User: How can an antibody grip a largely helical surface where exposed methionine, leucine and phenylalanine side chains lie beside charged and polar groups? The greasy parts need covering, while buried polar groups need new partners in place of water. The target is an Alba-like domain-containing DNA/RNA-binding protein from Nitrososphaerota.

Target sequence: MEETKQIAQHPPYTYFVRNDPIMPAALDVFTILNKHGKTILLAKGLNIPAAVAIANIIVEKMLHNSCKTDYIKLDSENEFGKRMISTIEISISKN

Starting antibody Fv: VH: QITLKESGPTLVKPTQTLTLTCTVSGFSLSKALIHWIRQPPGKALEWLGVIVFNDFPAYNAAFMSRLTITKDNSKNQVVLTMNNMDPVDTATYYCARQDGNETGLDYWGQGTLVTVSS VL: DIQMTQSPSSLSASVGDRVTITCKASQDIYDDVAWYQQKPGKAPKLLIYDATNRETGVPDRFSGSGYGTDFTFTISSLQPEDIATYFCQQTVRTPHTFGQGTKLEIK

Co-folded model of the target and the binder:
Amino acid sequence: MEETKQIAQHPPYTYFVRNDPIMPAALDVFTILNKHGKTILLAKGLNIPAAVAIANIIVEKMLHNSCKTDYIKLDSENEFGKRMISTIEISISKN
Amino acid sequence: QITLKESGPTLVKPTQTLTLTCTVSGFSLSKALIHWIRQPPGKALEWLGVIVFNDFPAYNAAFMSRLTITKDNSKNQVVLTMNNMDPVDTATYYCARQDGNETGLDYWGQGTLVTVSS
Amino acid sequence: DIQMTQSPSSLSASVGDRVTITCKASQDIYDDVAWYQQKPGKAPKLLIYDATNRETGVPDRFSGSGYGTDFTFTISSLQPEDIATYFCQQTVRTPHTFGQGTKLEIK
Repeated sequence: MEETKQIAQHPPYTYFVRNDPIMPAALDVFTILNKHGKTILLAKGLNIPAAVAIANIIVEKMLHNSCKTDYIKLDSENEFGKRMISTIEISISKN
Repeated sequence: QITLKESGPTLVKPTQTLTLTCTVSGFSLSKALIHWIRQPPGKALEWLGVIVFNDFPAYNAAFMSRLTITKDNSKNQVVLTMNNMDPVDTATYYCARQDGNETGLDYWGQGTLVTVSS
Repeated sequence: DIQMTQSPSSLSASVGDRVTITCKASQDIYDDVAWYQQKPGKAPKLLIYDATNRETGVPDRFSGSGYGTDFTFTISSLQPEDIATYFCQQTVRTPHTFGQGTKLEIK
């Protein structure tokens, strides 16, 4: 199993969506929202559906009427001319 | 006064299902998170899971296949169910509160020792 | 899972000594660390949350510091009632893992 320790270069309210189970990930995002008043979900490629699922659980279930989606940014990246990977950025804040 | 208290059987046979009840007082379950943690004798604390507002549980993946956490706000109770108990599951089981605005577990129950043996 | 490695595993010190316990996370957890005291036969008691904030009612001889992966818990002047096991916990990622604990004894 390969894990690279990442230097903290993003704000603490940033959540990188990976292939974790959805409900534990939703709890992590919920915790960030409660602590910081906002969160930014970042996902690439095959992790994008999970980011959307987590955002919906937060906004429609866990914090229904207590938070809102600020914006959704869709983009793409190239790996030095090899292939394009879709990206998503979802911003959520508490009311 | 904020209190939590675990109740349930103290002796369980292998393969049986454990059911523990955490009864709370002095705060609203609708505004707090209740965590379950266990501690095998002489060992470190193990986080089992949590139930958040609106009855959404999240579990430690290591226990997810046999663990269920539910709550009943009207009874001030949170219930832990763990299937297929084994002697390695012998531990003191705690419920603990997280205030919705903080990350630490500020109030704990006294704990209940559950022994799993034939 | 994020691993929390505590050092030392046990410690003996005299009343009045400065005691330091460290906790190292396997990845960046910002300031999302809690410290607990557990006396024999009792439930853990929260002392420090968010790495540096003392919980209400906790004596000011207890303090915490750190950010990122390296965290320190300090008792500035050890008292007889501080005999306990001390645990760190990360609170940023599920499961909310605990350190293995540090048993503190008085010489």

Advisor: Every structure and outcome here is a computed prediction, not an assay result. Binder residues carry H: for the heavy chain or L: for the light, numbered sequentially along each; unprefixed residues are the target's. Each trial modifies the best design so far, called the template, and is compared with it.

User: What happens with H:F56G and L:R93P? H:Phe56 in CDR-H2 touches Met23, Lys61 and Met62, while L:Arg93 in CDR-L3 lies against Tyr15 and Asp28, near the like charge of Arg18.

Advisor: The pair is inferior by the score, and no reliable pose emerges. Both replacements remove a large contacting side chain and alter backbone freedom, so either could be responsible.

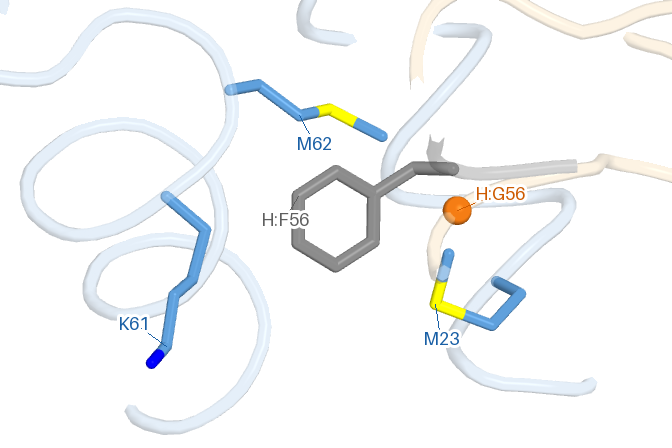
H:F56G is overlaid on the earlier pose, with the old side chain gray, the new residue orange, and target Met23, Lys61 and Met62 blue. Dashes in these pictures mark polar contacts in a single prediction; the text follows the consensus of the predictions, so the two can differ.

User: And H:F53L with H:F56A? H:Phe53 rests on Phe30, and H:Phe56 has the contacts just described.

Advisor: Predicted binding is far weaker, with no dependable placement. Losing both rings probably leaves CDR-H2 too little surface to cover the hydrophobic patch.

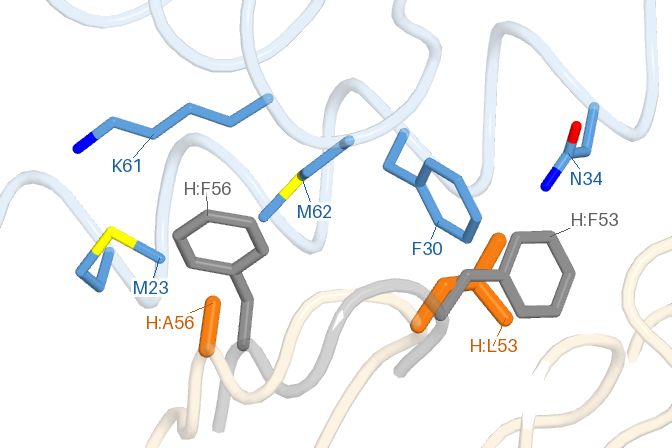
H:F56A and H:F53L are shown with target Met23, Phe30, Lys61 and Met62.

User: What about H:V52F, H:Q98R and H:N101Y? H:Val52 touches Phe30 and Met62; the other two, in CDR-H3, make no lasting contact.

Advisor: This design is superior by the score and becomes the template. H:Phe52 keeps those partners and adds Leu27, H:Arg98 packs against and hydrogen-bonds to Thr31, and H:Tyr101 finds no steady partner. H:Ala58 also trades Leu27 for Met23 and Pro24. The ring at H:52 plausibly fills hydrophobic space beyond valine's reach, though this trial cannot apportion credit.

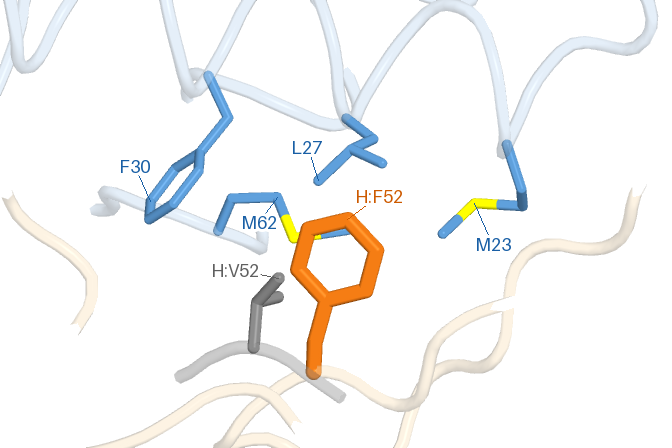
H:V52F appears with target Met23, Leu27, Phe30 and Met62.

User: How do H:A58M and L:T94N fare? H:Ala58 sits against Met23 and Pro24. L:Thr94 touches Pro24, Leu27 and Asp28, hydrogen-bonding to Asp28 and the Pro24 backbone.

Advisor: They are far inferior by the score, and the pose is uncertain. Methionine may crowd a snug spot, or asparagine may fail to reproduce threonine's packing.

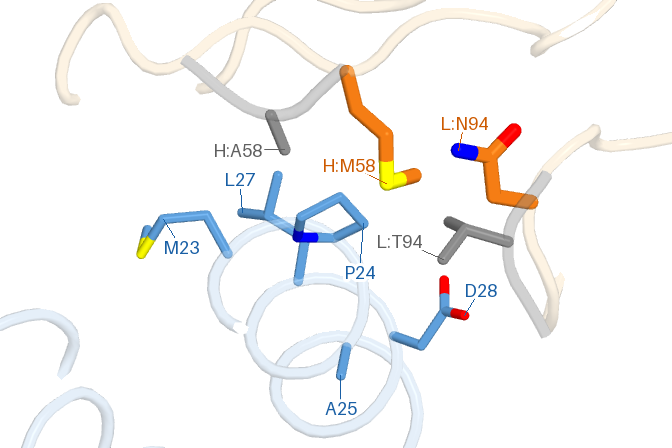
L:T94N and H:A58M are shown with target Met23, Pro24, Leu27 and Asp28.

User: What of H:N54Q and L:Y30I? In the template, H:Asn54 only grazes Lys61 and Met62, and L:Tyr30 in CDR-L1 lies on Ala8 and Pro12.

Advisor: The variant is predicted to bind more weakly. H:Gln54 meets Met62 and hydrogen-bonds to its backbone, while L:Ile30 keeps Pro12 but loses Ala8. The lost aromatic surface, or the cost of ordering a longer glutamine, may outweigh the new bond.

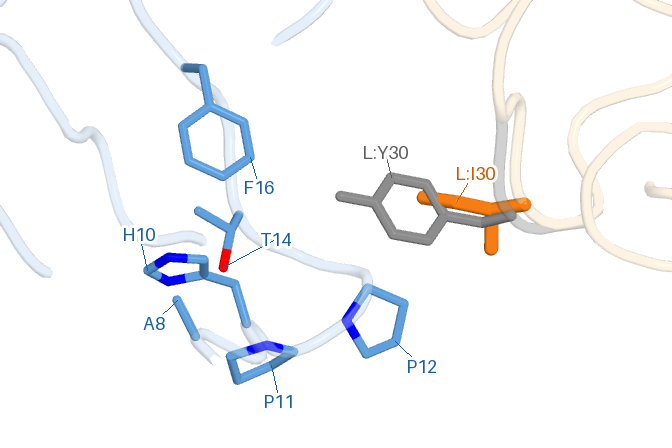
L:Y30I appears with target Ala8, His10, Pro11 and Pro12.

User: Consider H:F52I, L:Y30S and L:T91I. H:Phe52 covers Leu27, Phe30 and Met62, L:Tyr30 covers Ala8 and Pro12, and L:Thr91 brushes Thr31.

Advisor: By the score, this combination is far inferior. No trustworthy pose is available, but stripping aromatic packing from both chains is a reasonable explanation.

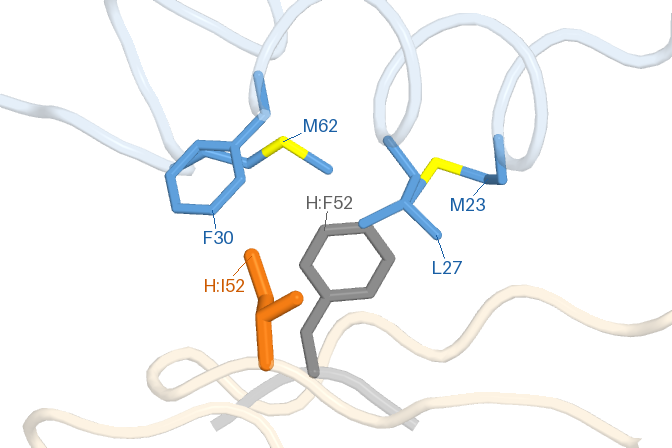
H:F52I is drawn with target Met23, Leu27, Phe30 and Met62.

User: What if that same H:Phe52 reverts through H:F52V, alongside H:G104P at a CDR-H3 position with no stable contact?

Advisor: Binding is predicted to be weaker. H:Val52 retains only Met62, and H:Pro104 gains no partner. This supports a role for the ring, although proline could also strain the loop.

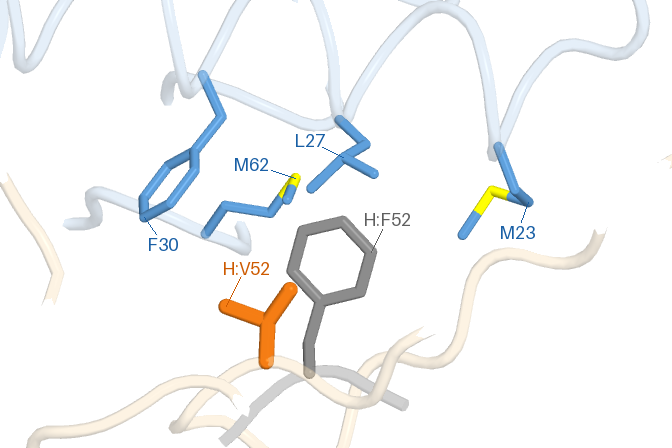
H:F52V is shown with target Met23, Leu27, Phe30 and Met62.

User: And H:F52L with L:T94N, changing that ring and the threonine against Pro24, Leu27 and Asp28?

Advisor: This variant is predicted to bind far more weakly and cannot be placed with confidence. Leucine may be a poor substitute for a flat ring, but L:T94N also appears in an earlier large drop, so the cause is unresolved.

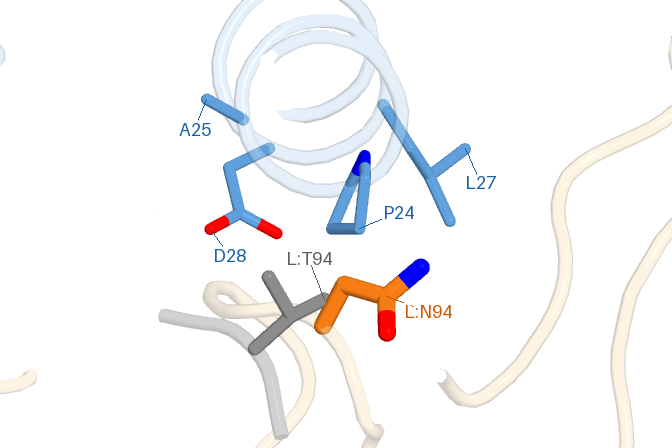
L:T94N appears with target Pro24, Ala25, Leu27 and Asp28.

User: What do H:G100F and L:H96L do? The H:Gly100 backbone hydrogen-bonds to Asn34; L:His96 touches Leu27 and hydrogen-bonds to Asp28.

Advisor: Tighter binding is predicted, and both enter the template. H:Phe100 preserves the backbone bond and reaches Phe30 and Leu63. L:Leu96 has no steady contact, and L:Arg93 loses the template's salt bridge to Asp20 and bond to the Phe16 backbone. Added hydrophobic burial may more than repay these polar losses.

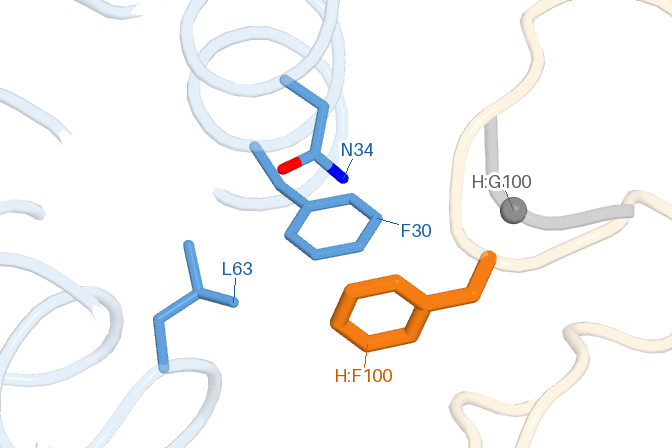
H:G100F is drawn with target Phe30, Asn34 and Leu63.

User: How about H:E102G and H:L105P? Neither original CDR-H3 residue holds a target contact.

Advisor: The result is superior by the score and is carried forward. The H:Gly102 backbone hydrogen-bonds to Asn34, while H:Pro105 remains without a partner. L:Arg93 regains Asp20 and Phe16, and H:Phe100 leaves Phe30. Glycine's flexibility and proline's constraint may together settle the loop against the helix.

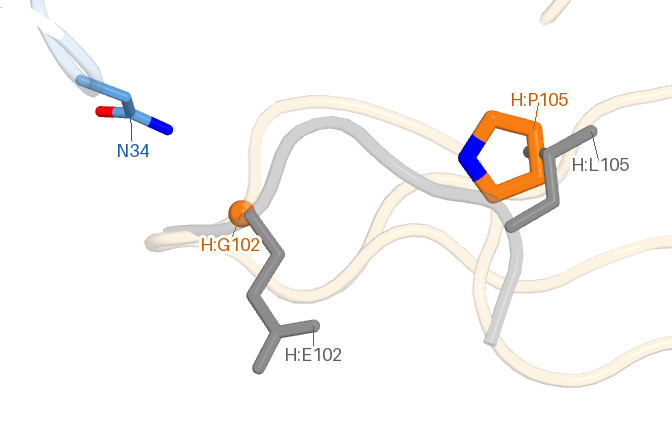
H:E102G and H:L105P are shown with target Asn34.

User: What follows from H:F53I, H:P57M and L:T94N? H:Phe53 now contacts Phe30 and Met62, H:Pro57 skims Met23, and L:Thr94 still meets Pro24, Leu27 and Asp28.

Advisor: The design is far inferior by the score. H:Ile53 loses the ring's contacts, and H:Met57 still only skims Met23. L:Asn94 keeps the hydrogen bonds but no longer packs against Pro24 or Leu27. Lost nonpolar contact in either chain is a likely cause.

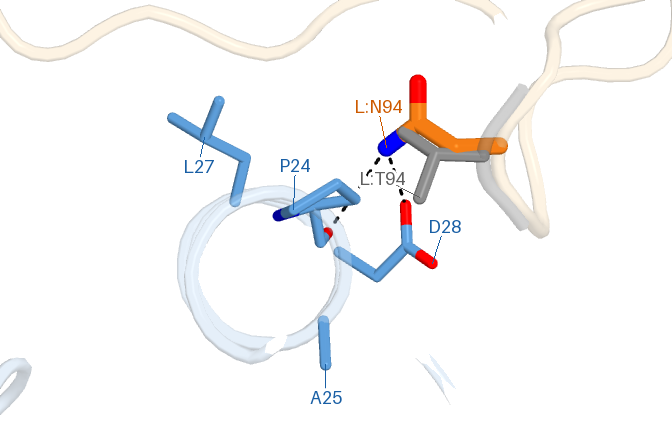
L:T94N is drawn with target Pro24, Ala25, Leu27 and Asp28.

User: And L:R93L with L:T94W? Next to that same threonine, L:Arg93 touches Tyr15, Arg18 and Asp28, bonds to the Phe16 backbone and pairs with Asp20.

Advisor: Much weaker binding is predicted, and the binder shifts on the target. L:Leu93 merely grazes Asp28, while L:Trp94 lies on Leu27 and Phe30, hydrogen-bonding to Thr31 and the Leu27 backbone. The bulky indole and the missing salt bridge may together dislodge CDR-L3.

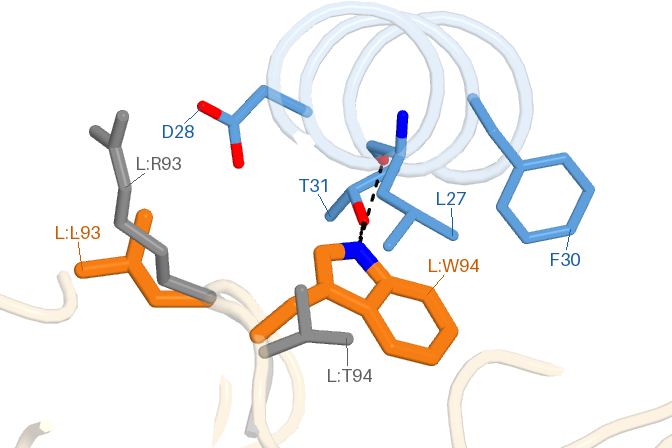
L:T94W and L:R93L appear with target Leu27, Asp28, Phe30 and Thr31, the old binder overlaid on the new pose.

User: What about H:F56L, H:P57T and H:G104T? H:Phe56 contacts Met23 and Lys61, H:Pro57 hardly reaches Met23, and H:Gly104 has no steady partner.

Advisor: This variant is predicted to bind more tightly and becomes the template. H:Leu56 keeps only Met23, and the threonines add no contact, so the contacts do not explain the gain. It does suggest that H:56 need not be aromatic.

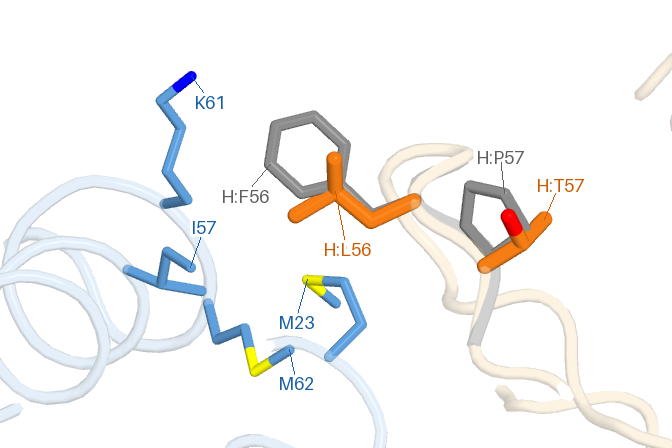
H:F56L and H:P57T are shown with target Met23, Ile57, Lys61 and Met62.

User: How do H:K31S and L:V92L compare? H:Lys31 in CDR-H1 has no stable contact, and L:Val92 brushes Asp28.

Advisor: They are about level by the score, so the template stays. L:Arg93 picks up packing with Asp28, but the new residues engage no more than the old, probably because both are peripheral.

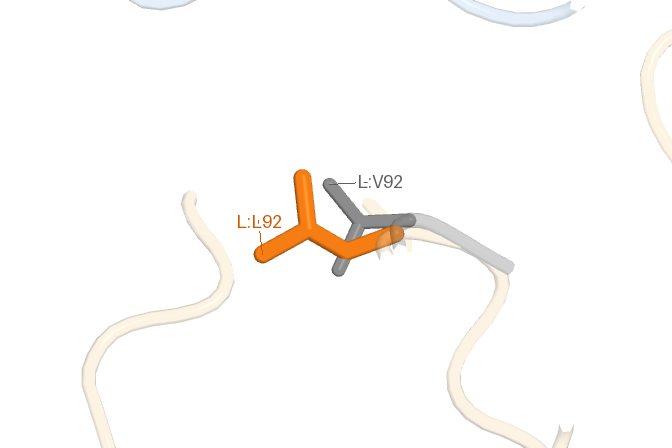
L:V92L is shown with no target residue close enough to draw.

User: Suppose L:V92L comes with H:R98Q instead. H:Arg98 lies against Phe30 and Thr31 and hydrogen-bonds to the latter.

Advisor: Predicted binding is essentially unchanged, and the template is kept. H:Gln98 loses the packing but retains the Thr31 bond, and L:Leu92 behaves as before. A positive charge at H:98 therefore seems unnecessary.

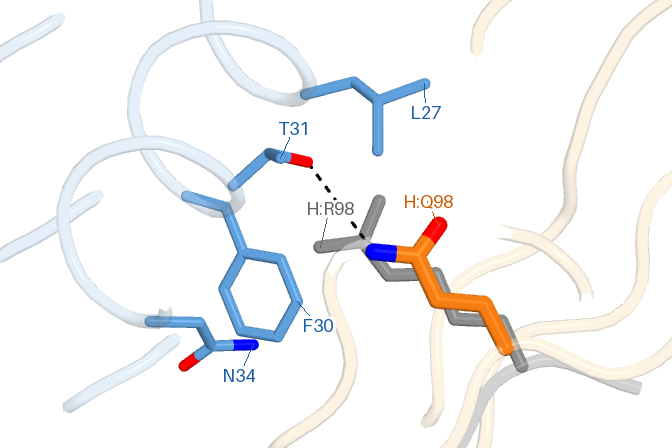
H:R98Q appears with target Leu27, Phe30, Thr31 and Asn34.

User: And L:V92L with H:I34V and L:E55F? Neither H:Ile34 in CDR-H1 nor L:Glu55 in CDR-L2 steadily touches the target.

Advisor: The variant roughly ties by the score and is not adopted. H:Val34 and L:Phe55 make no lasting contact and L:Leu92 only brushes Asp28, which probably explains the indifference.

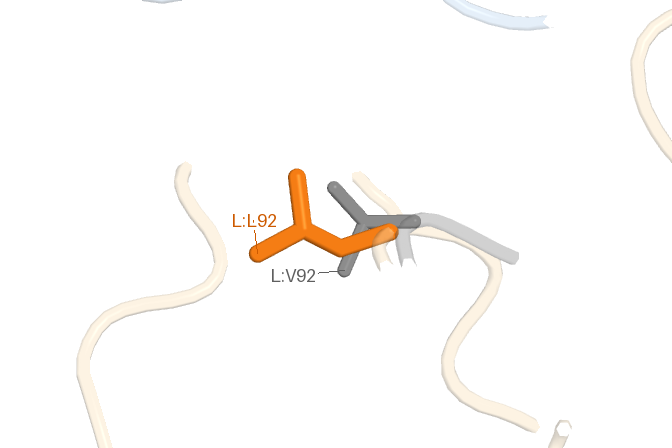
L:V92L appears in close-up, with no target residue within drawing range.

User: Which design is best overall?

Advisor: It is the template carrying H:V52F, H:F56L, H:P57T, H:Q98R, H:G100F, H:N101Y, H:E102G, H:G104T, H:L105P and L:H96L. It is far superior to the start by the score, with a confidently predicted interface.

Its sequence: VH: QITLKESGPTLVKPTQTLTLTCTVSGFSLSKALIHWIRQPPGKALEWLGVIFFNDLTAYNAAFMSRLTITKDNSKNQVVLTMNNMDPVDTATYYCARRDFYGTTPDYWGQGTLVTVSS VL: DIQMTQSPSSLSASVGDRVTITCKASQDIYDDVAWYQQKPGKAPKLLIYDATNRETGVPDRFSGSGYGTDFTFTISSLQPEDIATYFCQQTVRTPLTFGQGTKLEIK

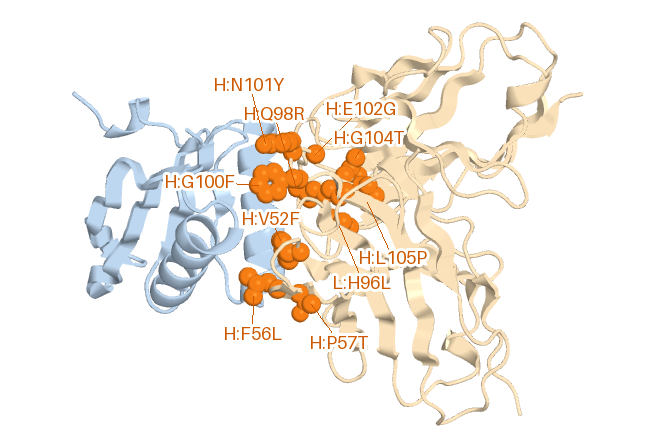
The whole final complex shows the target in pale blue and the binder in pale orange, with side chains that differ from the start as orange spheres.

User: What does this target want from a binder?

Advisor: The predictions favor hydrophobic cover over Met23, Leu27, Phe30, Met62 and Leu63: phenylalanines at H:52, H:53 and H:100, a sizeable nonpolar residue such as leucine at H:56, and probably a small one at H:58. Because replacements always come in groups, these preferences are inferences.

For the polar groups, they favor CDR-H3 backbone bonds to Asn34, arginine or glutamine at H:98 for Thr31, and threonine at L:94, which combines hydrogen bonding with compact packing around Pro24, Leu27 and Asp28. L:Arg93 pairs with Asp20. L:Asp31, L:Asp32 and L:Asp50 form salt bridges with Lys35, though no trial tests them.

The predictions argue against aliphatic residues at H:52 or H:53, tiny ones at H:56, asparagine or tryptophan at L:94, and giving up L:Tyr30 or L:Arg93.